# Reading the interface between a nanobody and a Prevotella acyltransferase

The target, an acyltransferase from Prevotella sp. P2-180 (possibly a single domain of it): MKWKLQSNWLRPIFAHCGSNVSFRKVGAILSPEMISIGESNVFQENIYLTAWPLETDKNFPIKIHIGNGCIFGAFNHITAINNIRIGNNLVTGKWVTITDNSHGLTDELSLNTPPKERPLVSKSDGVIIGNNVWIGEKATILPGVHIGDSVVIAANCVVTKDIPSFSVAAGVPAQIIKTYKK

The starting nanobody: QVQLVESGGGLVQAGGSLRLSCAASGNTFYIKEMGWYRQTPGSQRELVATINRGIVSPAGNTNYVDSVKGRFTISGDNAKNTVYLQMSSLKPEDTAVYYCNLRRRNMKKLEDDDYWGQGTQVTVSS

Predicted starting complex, target first:
Amino acid sequence: MKWKLQSNWLRPIFAHCGSNVSFRKVGAILSPEMISIGESNVFQENIYLTAWPLETDKNFPIKIHIGNGCIFGAFNHITAINNIRIGNNLVTGKWVTITDNSHGLTDELSLNTPPKERPLVSKSDGVIIGNNVWIGEKATILPGVHIGDSVVIAANCVVTKDIPSFSVAAGVPAQIIKTYKK
Amino acid sequence: QVQLVESGGGLVQAGGSLRLSCAASGNTFYIKEMGWYRQTPGSQRELVATINRGIVSPAGNTNYVDSVKGRFTISGDNAKNTVYLQMSSLKPEDTAVYYCNLRRRNMKKLEDDDYWGQGTQVTVSS
């Protein structure tokens, strides 16, 4: 009852939010006008769903796009300054991080600057995750990563590079364990 | 796979303006970048402007060839999978066939695929 009522109150604050979307206790939602959510999505406890506005933004661009039928485990952190696009039927474990940004480049000039003073940066067209993906507990998806369809990301994985469709990846940094040709 | 439909070309006097548009349909989920190229007879197709799907970065998400900077503006509508090229202060040397390009990540091969439109003629009279 409490969570159903809360979920109904939250739906209108987003740029778009489809039907049958449920939120348990929310950790944080920042700039929901930059977040688009499809239908039949479940956000378990303590979701952090944050889109960060920049001075160069024009007209509240959509920075986080989530398709349909996704289930996000507890304590997930989805954070964007540029672009995170998630397709349909994603399932995650607890404590998964998906980020398109960091506090700066790693070149010598940047390392001579305090991190607090470095601008947030993103890579390429951001993070893109396809359909029917399973992301294990405590995995991290880093800026610029593209994950195809029907992929399994093992628990505790740190994904630093693209993962092709129909693959299983594991490790820190993630390695492709197998890929099925489909 | 992906189909591109261009519109907006035509004949215009020097100093005038045109707005090209290109709509993508089909498998558009993994679009990385869209853009405009142009070609005159006997020459290679040259980049005019591109826009990647990212909306913000320190480097920006658009790129222009030097000869059109300040005169042409590329923009996109991700909801419609459509890209626009606003051309202003047109010169006779801008006369060319303008081609829409879409670059998409092939997630089976981890390679980029290019798709091209049929082209639209832009003619700038002096």

Residues are numbered sequentially along each chain, not by an antibody scheme. All structures and outcomes here were predicted from a structural model, and none was verified by experiment.

The site combined short strands with surrounding loops. The nanobody's CDR1 lay on the strands, with F29 and Y30 against target I128. CDR2 approached target K63 and N82. In CDR3, R105 formed a salt bridge with target D162, M107 made a backbone hydrogen bond to target S165, and L110 rested on target D162 and P164.

Each round changed the best design so far, called the parent.

## Round 1: E33A and K108R

Following E33A and K108R, the binder was predicted to bind more tightly. Position 33, in CDR1, had no lasting contact before or after. In CDR3, K108 had hydrogen-bonded to the backbone of target K182, whereas R108 lay against target F166. Arginine's flat, charged group suits an aromatic ring, which may have helped, though neither change was tested alone. Both were carried forward.

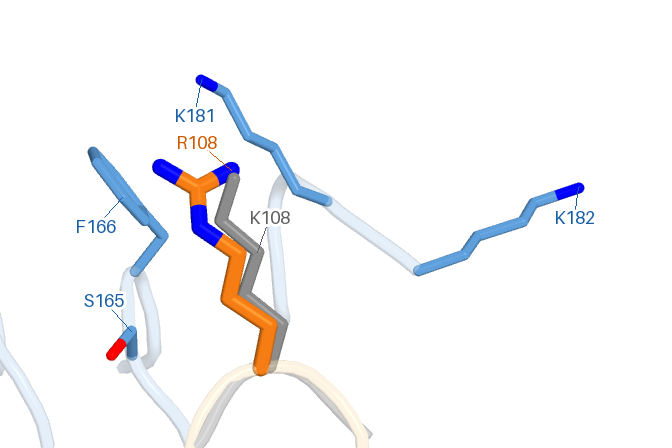
K108R near target F166 and K182, with the old side chain gray, the new one orange and target residues blue. These views use one predicted model apiece and draw its polar contacts as dashes; the text follows the consensus of the predictions, so the two can differ.

## Round 2: G54L

Grafting G54L onto the parent loosened its predicted grip. In CDR2, G54 had made a backbone hydrogen bond to target N82. Leucine lost that bond and only grazed target N82, S124 and D125, apparently gaining too little in exchange. The parent stayed.

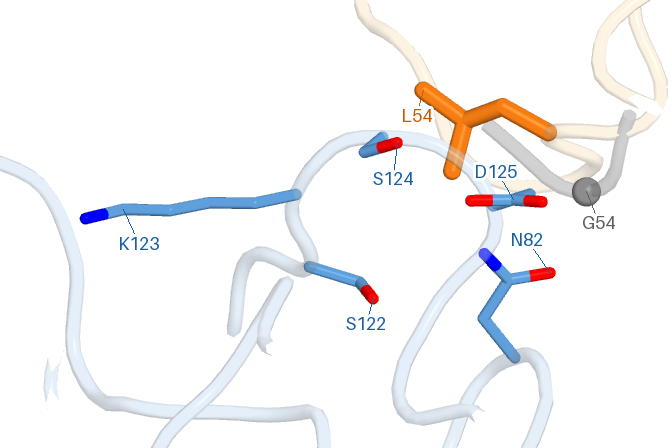
G54L near target N82, S124 and D125.

## Round 3: G54L and P58A

Once G54L and P58A were introduced, the nanobody became a weaker binder in the model. L54 now leaned on target D125, but the bond to target N82 was again missing, a plausible cost. Position 58, also in CDR2, made no stable contact as either residue. Neither change was kept.

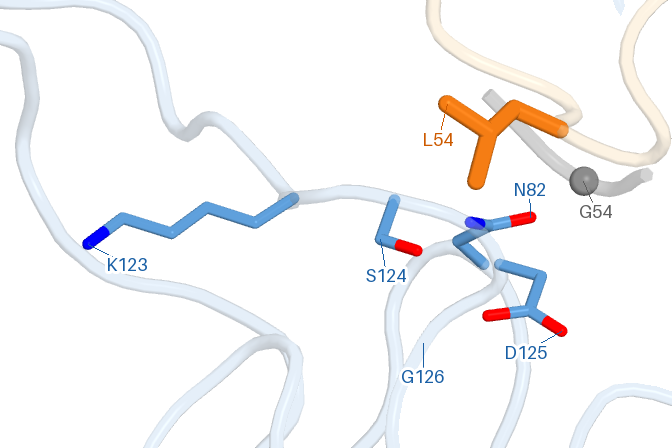
G54L beside target N82 and D125.

## Round 4: R108F and L110N

The R108F, L110N variant's computed affinity was far lower than the parent's, and it could not be placed reliably on the target. The changes removed the arginine beside target F166 and put a polar amide where leucine had covered target P164. Either could have been responsible, and both were dropped.

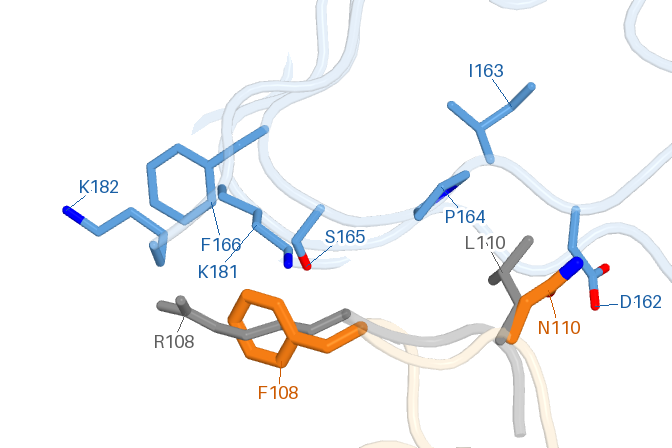
R108F and L110N near target D162, P164 and F166.

## Round 5: F29V and K32R

When F29V and K32R went into CDR1, predicted affinity fell, and the binding pose became uncertain. F29 had spread across target R85, G87 and I128, while K32 only brushed target S124 and D125. Valine probably covered too little of that surface, although its effect was not isolated. The parent remained.

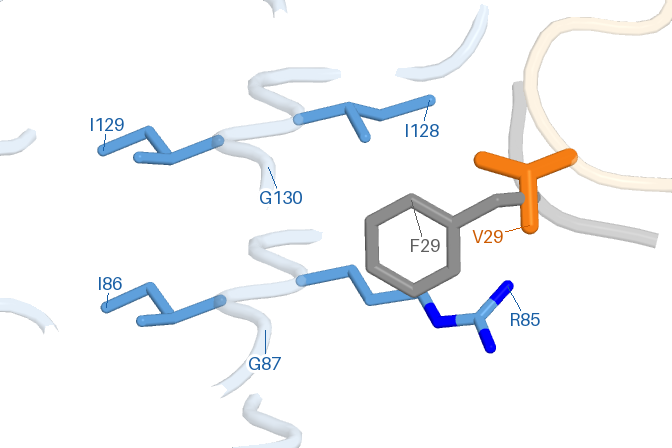
F29V near target R85, G87 and I128.

## Round 6: Y30N and K32I

Following Y30N and K32I, the binder was expected to bind far less tightly, and no dependable pose emerged. Y30 had pressed its ring against target I128 and hydrogen-bonded to the backbone of target G130 and I147. Asparagine lacks both the ring and the reach, making it a likelier cause than the change at peripheral K32. Both were discarded.

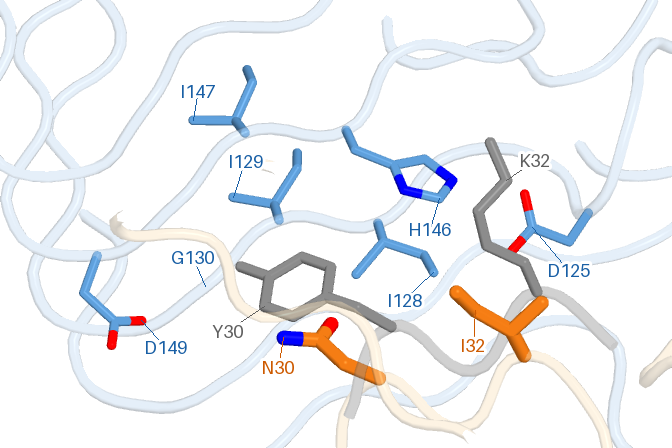
Y30N and K32I near target D125, I128, G130 and I147.

## Round 7: V56I and R105G

Grafting V56I and R105G onto the parent greatly loosened its modelled grip, leaving its position unresolved. V56 had sat against target L54, I81 and N82, and isoleucine added bulk there. Glycine at 105 could make no salt bridge with target D162 and may also have made CDR3 more flexible. The two effects could not be separated, and the parent stood.

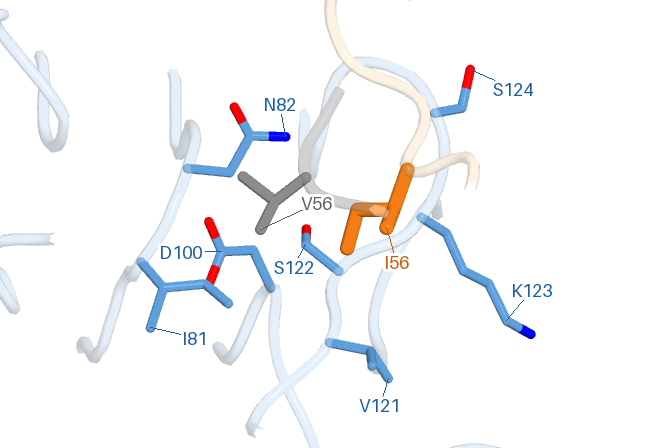
V56I near target I81 and N82, with the variant laid onto the earlier design's pose.

## Round 8: R53M and G54L

Once R53M and G54L were introduced, the nanobody became a far tighter predicted binder. R53 had touched target D125 but held its positive charge near target R85. Neutral M53 removed that repulsion and only skimmed target N83 and R85. L54 now made backbone hydrogen bonds to target N82 and N83 and nestled against target D125 and I128. Binder F29 gained a backbone bond to target R85, although Y30 lost its bond to target G130.

Since G54L alone had lowered predicted affinity, removing the arginine probably let the loop settle where leucine fitted. R53M was not tested alone. Both changes entered the parent.

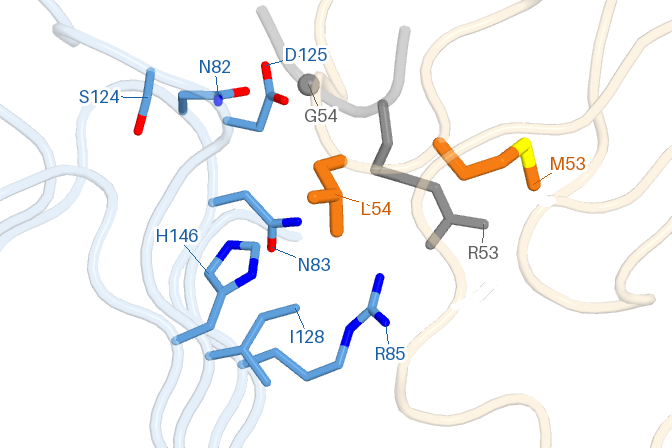
R53M and G54L among target N82, N83, R85, D125 and I128.

## Round 9: Y30H

The Y30H variant's predicted affinity was lower than the parent's. Y30 had lain against target I128 and D149, hydrogen-bonding to the latter. Histidine kept the I128 contact but bonded to target H146 instead, and binder F29 lost its backbone bond to target R85. The shorter ring apparently could not replace tyrosine's reach to the aspartate, so Y30 stayed.

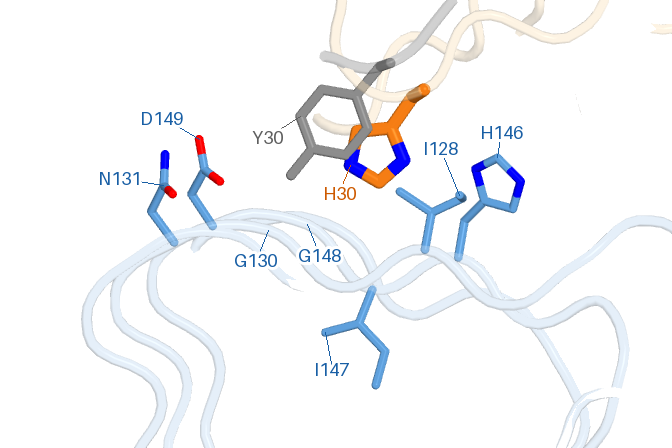
Y30H near target I128, H146 and D149.

## Round 10: R108V and L110R

When R108V and L110R went into CDR3, computed affinity fell sharply, with no trustworthy pose. R108 had contacted target F166 and K182 and bonded to the backbone of target Y180, a span beyond valine. Arginine at 110 might have paired with target D162, but it replaced a compact hydrophobic contact with target P164. Neither change was retained.

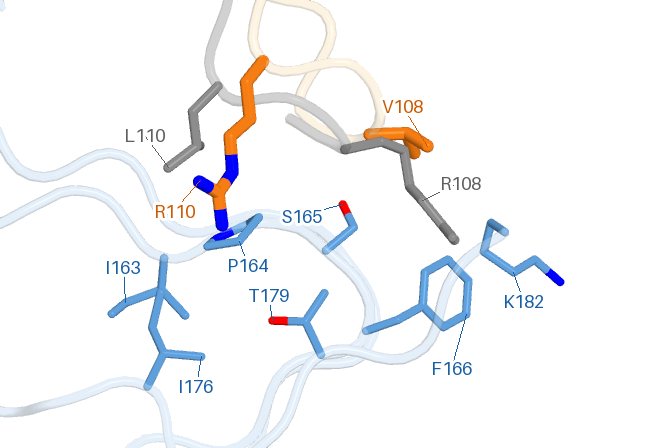
R108V and L110R near target P164, F166 and K182.

## Round 11: N52F and R108L

Following N52F and R108L, the binder was predicted to bind far less tightly and found no convincing placement. In CDR2, N52 had hydrogen-bonded to target D125, while R108 had bonded to the target's Y180 backbone. Neither new side chain can make such a bond, so either loss may have mattered. The parent was kept.

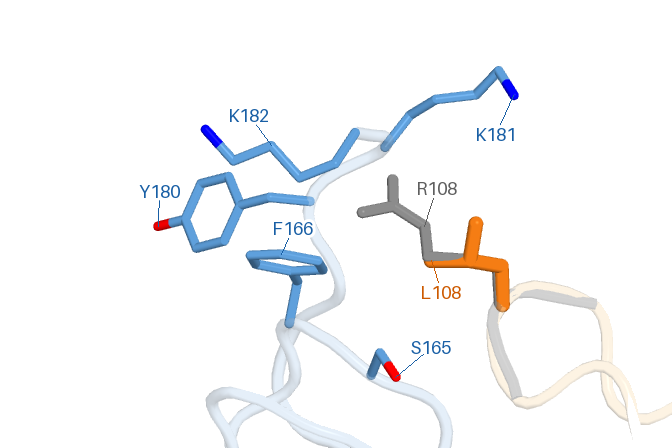
R108L near target F166, Y180 and K182.

## Round 12: L54T and L110T

Grafting L54T and L110T onto the parent greatly weakened its expected grip, and the pose was left in doubt. Binder L54 had covered target D125 and I128, and L110 target D162 and P164. Threonine is shorter and more polar, so it probably supplied too little hydrophobic surface at one or both places. Both leucines stayed.

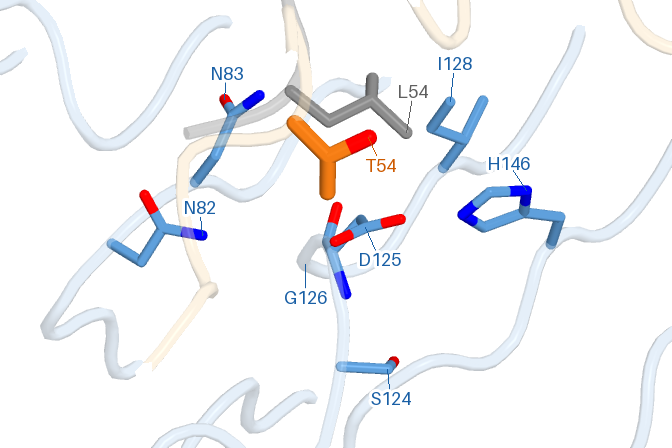
L54T near target D125 and I128, with the variant laid onto the earlier design's pose.

## Round 13: L110W

Once L110W was introduced, the nanobody became a far weaker binder in the model, without a credible pose. This single change showed that position 110 was sensitive in its own right. Tryptophan is hydrophobic too, so its bulk or shape probably fitted poorly against target D162 and P164. Leucine was retained.

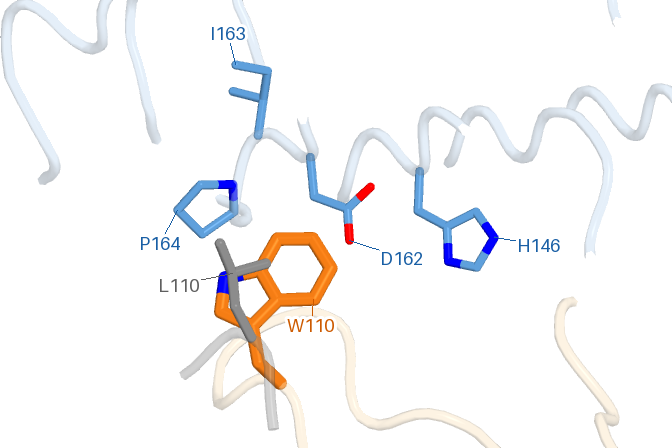
L110W beside target D162 and P164.

## Round 14: P58A

The P58A variant's predicted affinity was higher than the parent's. Binder P58 had rested on target K58, whereas alanine made only glancing contact with target T56, so the contacts did not explain the gain. Removing proline's backbone constraint may have let CDR2 relax. The change had fared differently in round 3, where it accompanied G54L with R53 still present. This time it was carried forward.

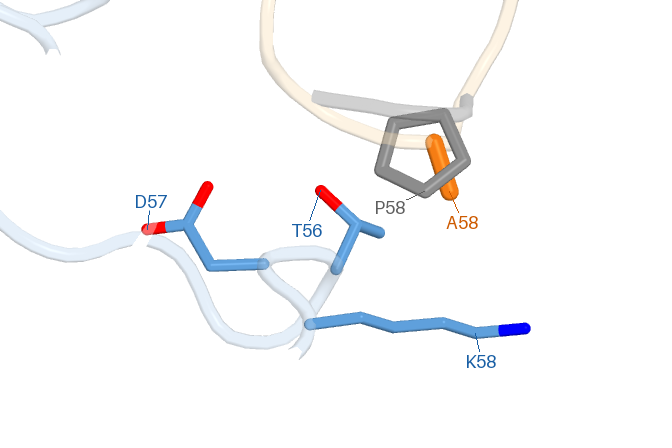
P58A near target T56, D57 and K58.

## Round 15: R108V

When R108V alone went into the binder, predicted affinity fell. Arginine had lain along target F166 and K182 and bonded to the K182 backbone, whereas valine scarcely reached target P164 and S165. The position seemed to need length and a suitably placed hydrogen-bond donor, and R108 stayed.

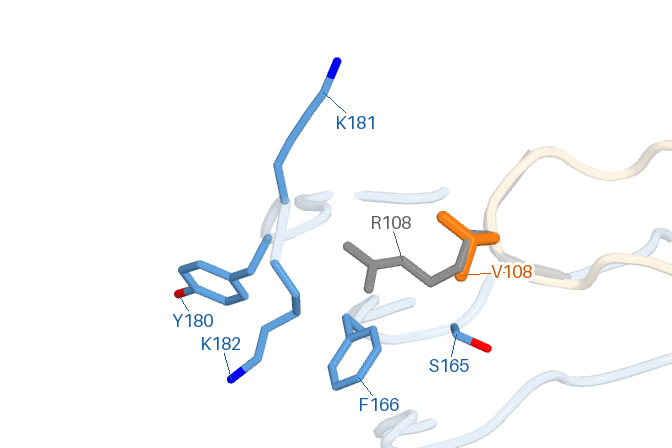
R108V near target S165, F166 and K182.

## Round 16: L54N and V56I

Following L54N and V56I, the binder was expected to bind far less tightly. N54 still hydrogen-bonded to target N82 and N83 but lost leucine's contact with target I128. I56 kept most of valine's contacts, losing the one with target N83, while binder Y30 left target D149 for nearby backbone. Lost hydrophobic packing at 54 was a plausible, though unisolated, cause. The parent stood.

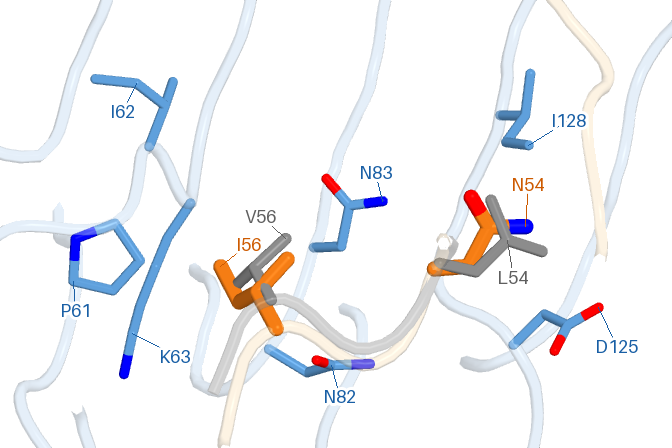
L54N and V56I among target P61, K63, N82, N83 and I128.

## Round 17: Y30N and L54V

Grafting Y30N and L54V onto the parent greatly loosened its computed grip. N30 still touched target I128 but no longer reached target D149. V54 kept contact with target D125 and I128 but lost the backbone bond to target N82, and binder S57 and A59 disengaged from target T56. Shorter side chains apparently preserved only part of the fit. Both changes were dropped.

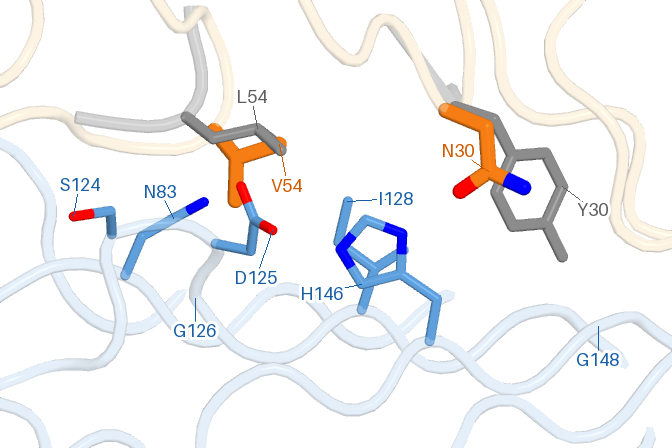
Y30N and L54V near target N83, D125 and I128.

## Round 18: Y30S and M53T

Once Y30S and M53T were introduced, the nanobody became a far weaker predicted binder, with no well-defined pose. Serine kept a hydroxyl but lacked the ring that had carried it past target I128 to D149. M53 had made only light contact with target N83 and R85, so Y30S was the likelier cause, though threonine could have disturbed CDR2. The parent remained.

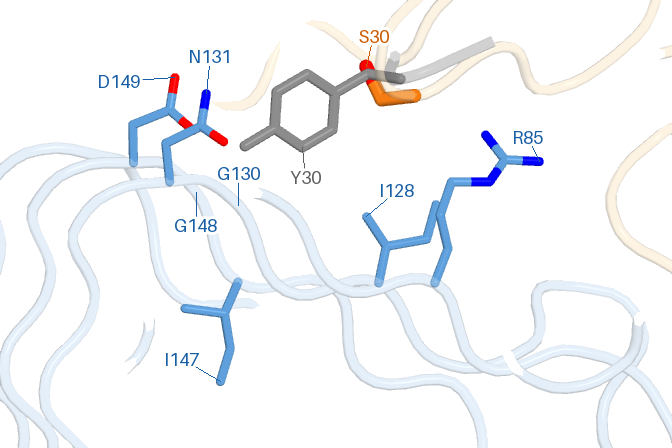
Y30S near target I128 and D149, with the variant laid onto the earlier design's pose.

## The overall best design

The best design came from round 14 and carried E33A, R53M, G54L, P58A and K108R. It was predicted to bind far more tightly than the start, with a confidently modelled interface.

Its sequence: QVQLVESGGGLVQAGGSLRLSCAASGNTFYIKAMGWYRQTPGSQRELVATINMLIVSAAGNTNYVDSVKGRFTISGDNAKNTVYLQMSSLKPEDTAVYYCNLRRRNMRKLEDDDYWGQGTQVTVSS

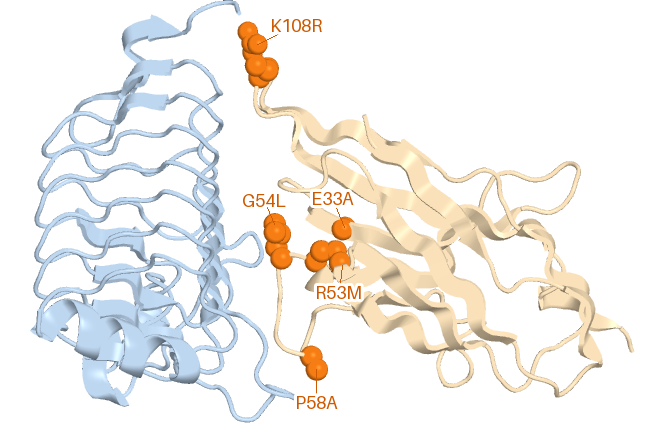
The whole final complex, with the target pale blue, the binder pale orange and the side chains that differ from the start as orange spheres.

## What this target wants from a binder

In CDR1, the predictions favored aromatic side chains over the target's strands: F29 across R85 to G87 and I128 to G130, and Y30 reaching from I128 to D149. Every design with a shorter residue at either position fared worse.

In CDR2, they favored neutral M53 near target R85 together with L54, which packed on target I128 while its backbone bonded to target N82 and N83. Binder V56 lay against target P61, K63 and N82, S57 bonded to target T56, and alanine was preferred to proline at 58 once M53 and L54 were present.

In CDR3, they favored long R108 beside target F166 and K182, and medium-sized, hydrophobic L110 on target P164. The R105 salt bridge to target D162 and the M107 backbone bond to target S165 persisted, though neither was tested alone.

The predictions argued against a positive charge facing target R85, shorter or polar replacements for L54, short or purely hydrophobic residues at 108, and bulky or polar ones at 110. They also favored judging neighbors together, since leucine at 54 appeared in an improved design only when R53 was replaced.